A phenylalanine on a helix of the target, a PIN domain nuclease, offered a broad aromatic face to an 80-residue minibinder. The structures and binding effects described here were all computed, and however believable, they remain predictions.

Target sequence: MRFLLDTHAFLWWMNDNKRLSDTVRFQIIAAEATFVSAATAWEIATKFRLGKLPEAAAFAHELPARIEAVGFNELAVTVAHGQLAGELHGAPADPFDRMLIAQARLEGLTLISNEALFDMHGIDRLW

Starting binder: MKELEEMKETLVEMGKNVKTDKDREHYIRMLKFFAKVVIRYSEENPGESFNIGELSARGVTLRISKKGNKLTIIFEEKPQ

Backbone model:
């Protein structure tokens, strides 16, 4: 399986946080590939700069190197991703979450997220 | 315990497909993570006995069992 991490899942991975269960961690390690979106990088860098994400202090300034070091892949944002993210009907309102949903759908990735609400958009979700 | 059994089944299948040095390195990482999960399970369930048994491929072996409060983990890597 090929995964896309939502922003919280990536943060919990990087901080060894128990909110990301051992079962999900095992599946991530076993996966063919795991991706981290440029949208997640943008969200983390933005919130860290604003003082709203102190738990990212260890990696917020070195995201490309840290993603590579843990064996994850970068996922660039395309125009098609942006268009679909804007076109989604209903929740969520958060533009970063909308981007992740769009990317998961267009790239055929399973989204690692605890947000059951995202299922309304026809994506595969693992939690 | 069911989650540990499912992880073991995945590792058994993975072991059948360890062909390259890169596969072996990945398998080692998976075994070490699994051992960590079993250790945590043991700590959360004091006194529970269980036998995970053996997982091995290409000179890498993990054996785990617990009798009462005694958890035994043996991890062996032979040069390739």
């Amino acid at each position: 399986m090929r995964f896309l991490l939502d922003t919280h899942a990536f943060l919990w991975w990087m901080n060894d946080n128990k909110r990301l269960s051992d079962t999900v961690r095992f599946q991530i390690i076993a996966a063919e590939a795991t991706f981290v979106s440029a949208a997640t990088a943008w969200e983390i860098a933005t919130k860290f700069r604003l003082g709203k994400l102190p738990e990212a202090a260890a990696f917020a300034h070195e995201l490309p190197a840290r993603i590579e070091a843990v064996g994850f892949n970068e996922l660039a944002v395309t125009v098609a991703h942006g268009q679909l993210a804007g076109e989604l009907h209903g929740a969520p309102a958060d533009p970063f979450d909308r981007m992740l949903i769009a990317q998961a759908r267009l790239e055929g990735l399973t989204l690692i997220s605890n947000e059951a609400l995202f299922d309304m958009h026809g994506i595969d979700r693992l939690w | 315990m069911k989650e540990l059994e499912e992880m073991k089944e995945t590792l058994v299948e993975m072991g059948k497909n360890v062909k390259t040095d890169k596969d072996r390195e990945h398998y080692i990482r998976m075994l070490k993570f699994f051992a960590k999960v079993v250790i945590r399970y043991s700590e959360e369930n004091p006194g529970e006995s269980f036998n995970i048994g053996e997982l091995s491929a290409r000179g890498v072996t993990l054996r785990i069992s617990k009798k009462g409060n005694k958890l035994t983990i043996i991890f062996e890597e032979k040069p390739q």

That phenylalanine, target F26, lay against M7, T10 and L11 of the binder's first helix and M30 and F33 of its second. Toward one end of the site, binder V37 and R40 met target D22; toward the other, binder M14 touched target A30 and binder H26 hydrogen-bonded to the backbone of target I29. Each step altered the working design, the best so far, and position numbers refer to the binder.

## Step 1: positions 33 and 40

With F to M at position 33 and R to Y at position 40, predicted affinity was far lower. Binder F33 had rested against target R25, F26 and I29, while R40 formed a salt bridge with target D22. The variant could not be placed reliably, perhaps because it gave up both a rigid ring and a complementary charge.

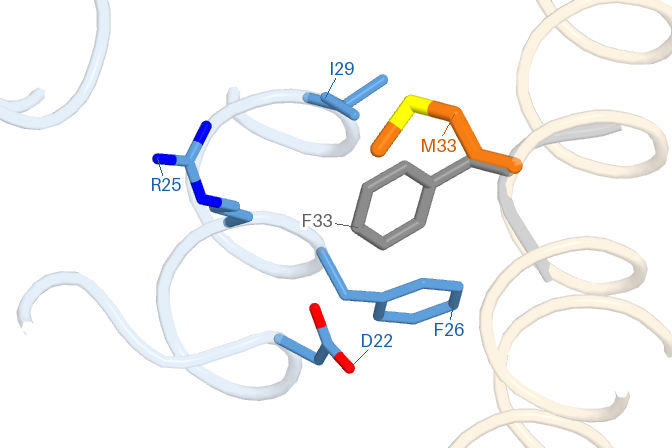
F to M at position 33, overlaid on the earlier pose near target D22, R25, F26 and I29, with the old side chain gray, the new orange and target residues blue. Dashes in these pictures mark polar contacts in a single prediction; the discussion ignores those that don't recur across predictions.

## Step 2: positions 7 and 40

Changing M to E at position 7 and R to Q at position 40 was predicted to diminish binding sharply. No dependable pose emerged. Glutamate put a charge where methionine had covered target T23 and F26, and neutral glutamine could not form the salt bridge; either might have been responsible.

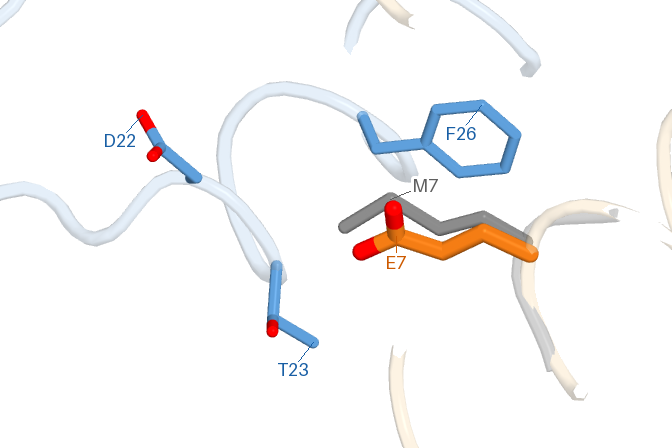
M to E at position 7, overlaid on the earlier pose near target D22, T23 and F26.

## Step 3: positions 10 and 33

The variant with T to I at position 10 and F to L at position 33 underperformed in silico. Both original residues had touched target F26. Although both replacements were hydrophobic, the binder's placement became uncertain, suggesting that shape mattered as well as greasiness.

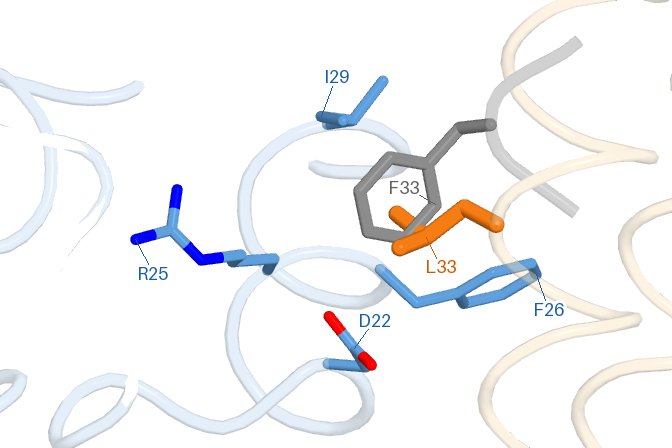
F to L at position 33, with target D22, R25, F26 and I29.

## Step 4: positions 30 and 42

After M to P at position 30 and S to A at position 42, the modelled interface improved greatly. Proline, in the second helix, kept methionine's contacts with target F26, I29 and A30, while position 42 had no lasting contact before or after. Binder H26 left target I29 and hydrogen-bonded to the backbone of target A30 and A31, and binder F33 also reached target D22.

Proline often disturbs helices, but here its compact ring may have let the binder settle differently. Neither change was tested alone, and both entered the working design.

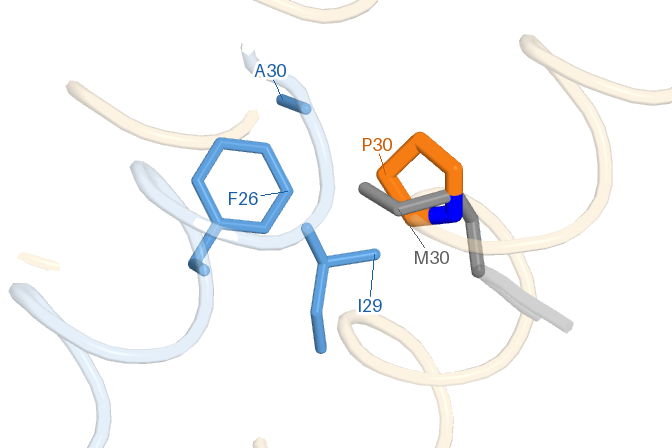
M to P at position 30, with target F26, I29 and A30.

## Step 5: positions 10 and 40

Together, T to V at position 10 and R to V at position 40 were expected to reduce affinity. V10 lay against target F26 as threonine had, but V40 no longer engaged the target, and binder M7 lost its contact with target D22. The missing salt bridge was the likelier cause, since valine is short and uncharged.

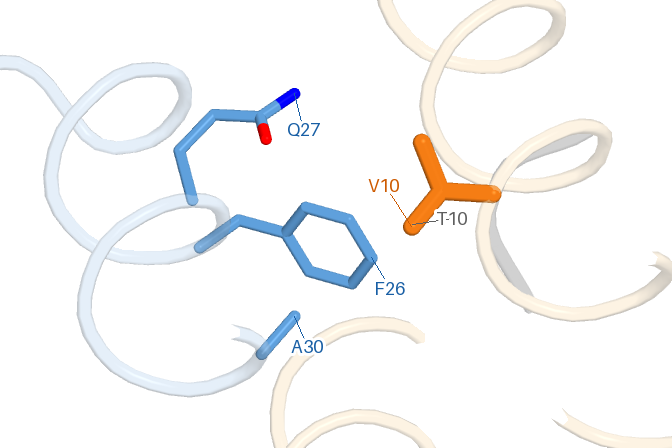
T to V at position 10, with target F26, Q27 and A30.

## Step 6: positions 29 and 33

Predicted affinity was much lower with R to M at position 29 and F to M at position 33. Binder R29 had only grazed target I29, whereas F33 spanned target D22, R25, F26 and I29. The pose became unreliable, plausibly because flexible methionine could not reproduce the ring's flat surface.

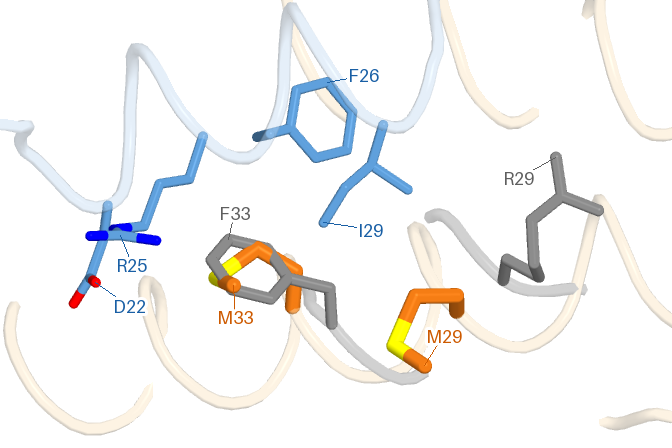
F to M at position 33 and R to M at position 29, with target D22, R25, F26 and I29.

## Step 7: positions 29 and 33

The modelled interface deteriorated badly with R to I at position 29 and F to V at position 33. No credible arrangement was found. Valine was probably too short to span phenylalanine's patch, and both newcomers branch near the backbone, which helices tend to disfavor.

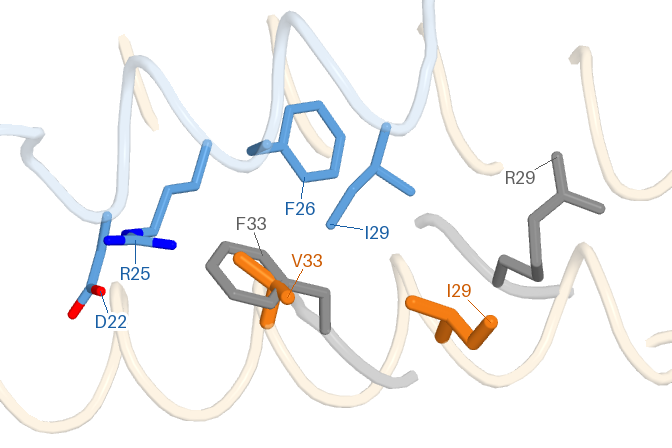
F to V at position 33 and R to I at position 29, with target D22, R25, F26 and I29.

## Step 8: positions 3 and 29

Combining E to D at position 3 with R to Y at position 29 was predicted to diminish binding. Both original residues had merely brushed the target. Now binder D3 hydrogen-bonded to target T23, and Y29 leaned on target I29. These added contacts did not explain the decline.

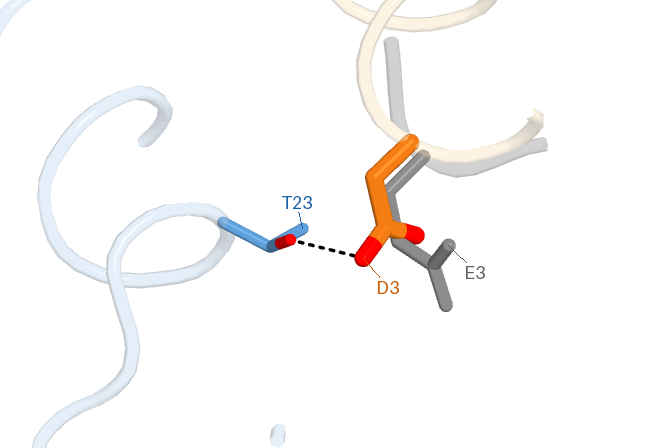
E to D at position 3, with target T23.

## Step 9: positions 7 and 26

With M to T at position 7 and H to Y at position 26, the binder underperformed severely in silico. Its position on the target became uncertain. Threonine lacked methionine's reach toward target D22, T23 and F26, and the longer tyrosine may have been unable to copy histidine's hydrogen bonds to the backbone of target A30 and A31.

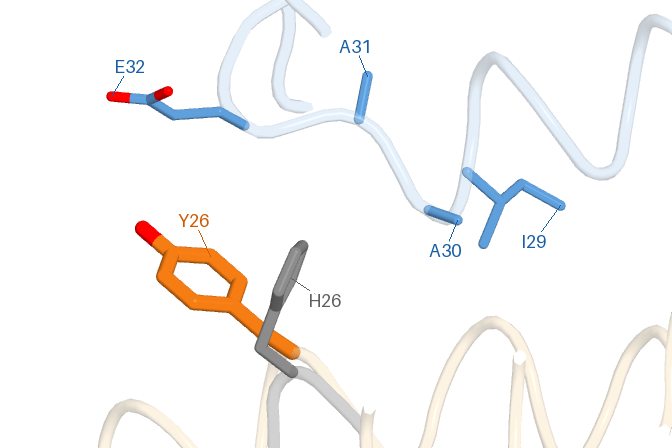
H to Y at position 26, with target I29, A30, A31 and E32.

## Step 10: positions 3 and 33

Changing E to P at position 3 and F to L at position 33 was expected to reduce affinity greatly. Binder E3 had hardly met target T23, so the unreliable pose more likely reflected the loss of F33's broad contact, although proline could also have unsettled the first helix.

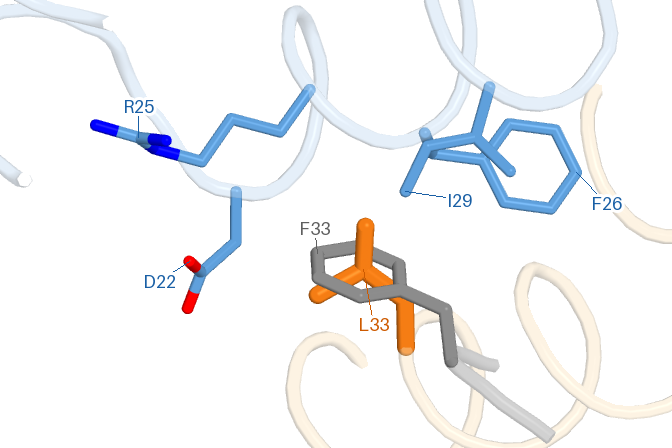
F to L at position 33, with target D22, R25, F26 and I29.

## Step 11: positions 7 and 33

For M to L at position 7 and F to W at position 33, predicted affinity was far lower. Both original residues had touched target D22 and F26, and no trustworthy pose survived their replacement. Tryptophan kept an aromatic surface but may have been too bulky, and branched leucine may have fitted less well than slender methionine.

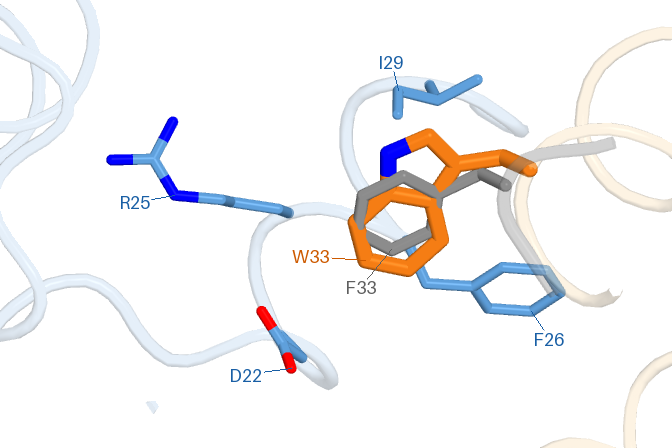
F to W at position 33, with target D22, R25, F26 and I29.

## Step 12: positions 9 and 75

The variant carrying E to R at position 9 and F to Y at position 75 outperformed the working design in silico. Neither position, in the first helix and third strand respectively, held a steady target contact before or after. The contacts therefore left the gain unexplained, though an effect on the binder's own fold was possible. Both changes were carried forward.

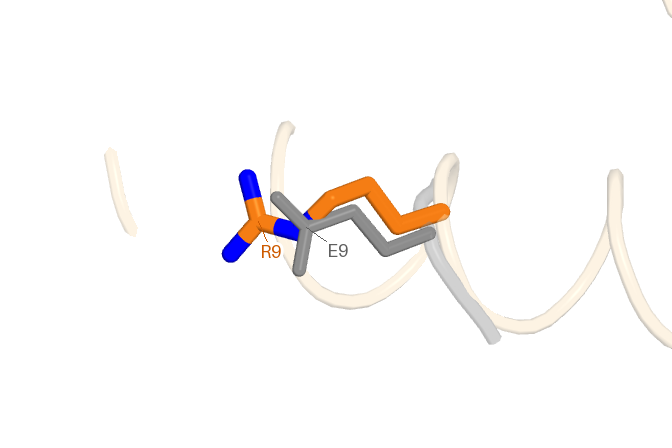
E to R at position 9, with no target residue near enough to show.

## Step 13: positions 14 and 29

With M to V at position 14 and R to I at position 29, the modelled interface deteriorated substantially. The shorter V14 scarcely reached target A30, and position 29 still only skimmed target I29. Binder M7 traded target D22 for T23, binder T10 gained a hydrogen bond to target Q27, and binder F33 lost target R25. This suggested a shifted, looser fit.

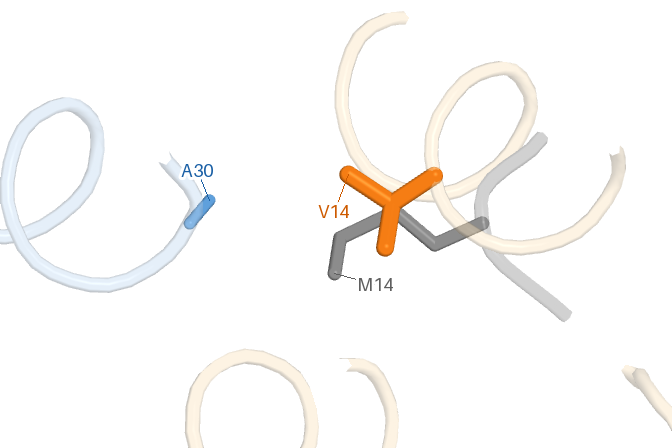
M to V at position 14, with target A30.

## Step 14: positions 7 and 11

The pairing of M to L at position 7 and L to K at position 11 was predicted to diminish binding drastically. Both original side chains had covered target F26. The variant had no convincing pose, perhaps because lysine brought a charge into this nonpolar cluster, though leucine may have contributed.

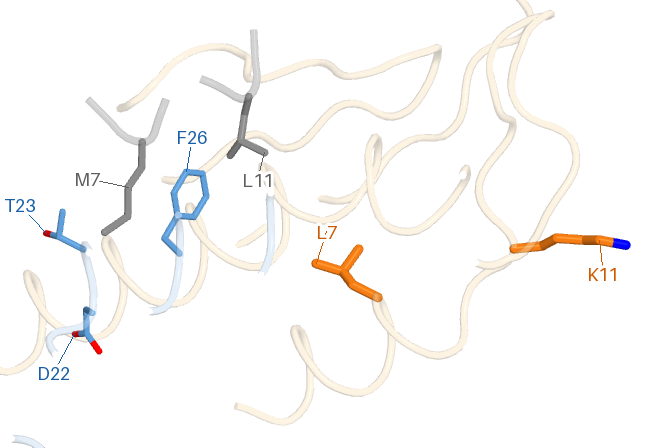
M to L at position 7 and L to K at position 11, overlaid on the earlier pose near target D22, T23 and F26.

## Step 15: positions 49 and 78

Predicted affinity was about the same after S to D at position 49 and K to E at position 78. Both loop positions remained without steady target contacts. Binder H26 lost its hydrogen bond to target A31 at no evident cost. The changes were not kept.

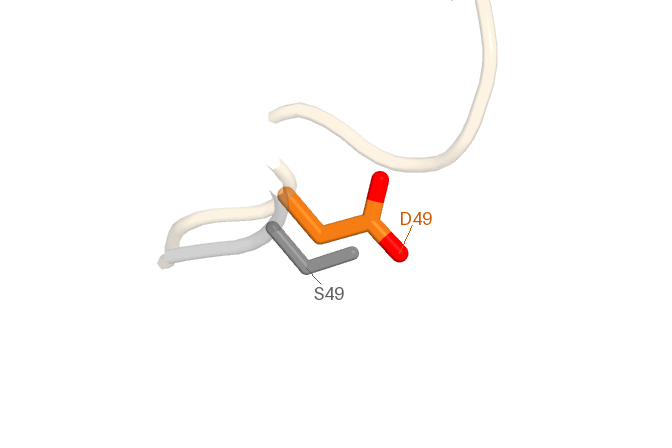
S to D at position 49, with no target residue in drawing range.

## Step 16: positions 27 and 76

With Y to W at position 27 and E to K at position 76, the binder performed comparably in silico. Neither position, in the second helix and third strand, engaged the target in either form, which may explain the tolerance for added bulk and a reversed charge. The working design stayed as it was.

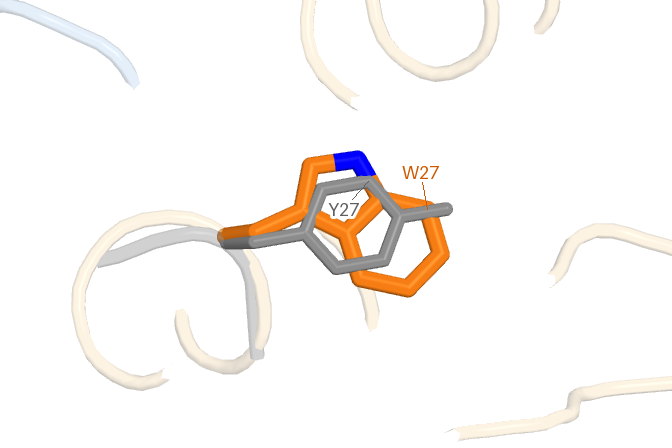
Y to W at position 27, with no target residue close enough to draw.

## Step 17: positions 7 and 11

Changing M to N at position 7 and L to A at position 11 was expected to reduce affinity steeply. The binder could not be placed with confidence. Polar asparagine and tiny alanine probably stripped away much of the nonpolar cover that methionine and leucine had given target F26.

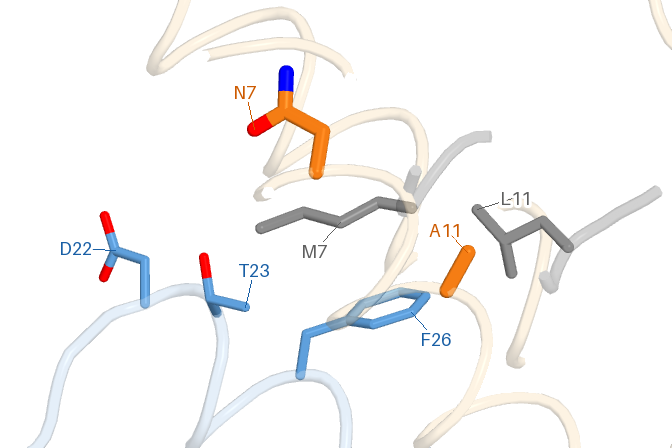
M to N at position 7 and L to A at position 11, overlaid on the earlier pose near target D22, T23 and F26.

## What the predictions favored

The best design came from step 12 and carried R9, P30, A42 and Y75. Its interface was modelled with confidence, and it far outperformed the starting binder in silico.

Final binder: MKELEEMKRTLVEMGKNVKTDKDREHYIRPLKFFAKVVIRYAEENPGESFNIGELSARGVTLRISKKGNKLTIIYEEKPQ

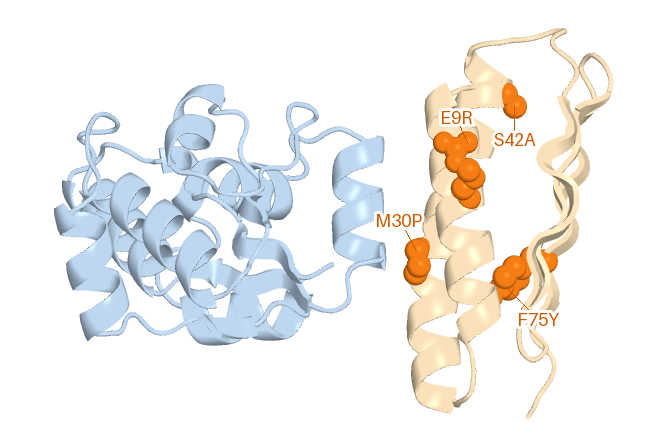
The final complex, with the target pale blue, the binder pale orange and side chains that differ from the start as orange spheres.

The predictions favored a close, largely nonpolar fit around target F26, built from binder M7, T10, L11, P30 and F33. They preferred slender methionine at 7, leucine at 11, a compact residue at 30 and phenylalanine at 33. At one end, M14 reached target A30 and H26 hydrogen-bonded to the target backbone; at the other, V37 and positively charged R40 met target D22.

Because changes came in pairs, these individual preferences remained inferences. The predictions argued against charged or polar replacements at 7 and 11, smaller or larger side chains at 33, shortening position 14, and giving up the salt bridge at 40.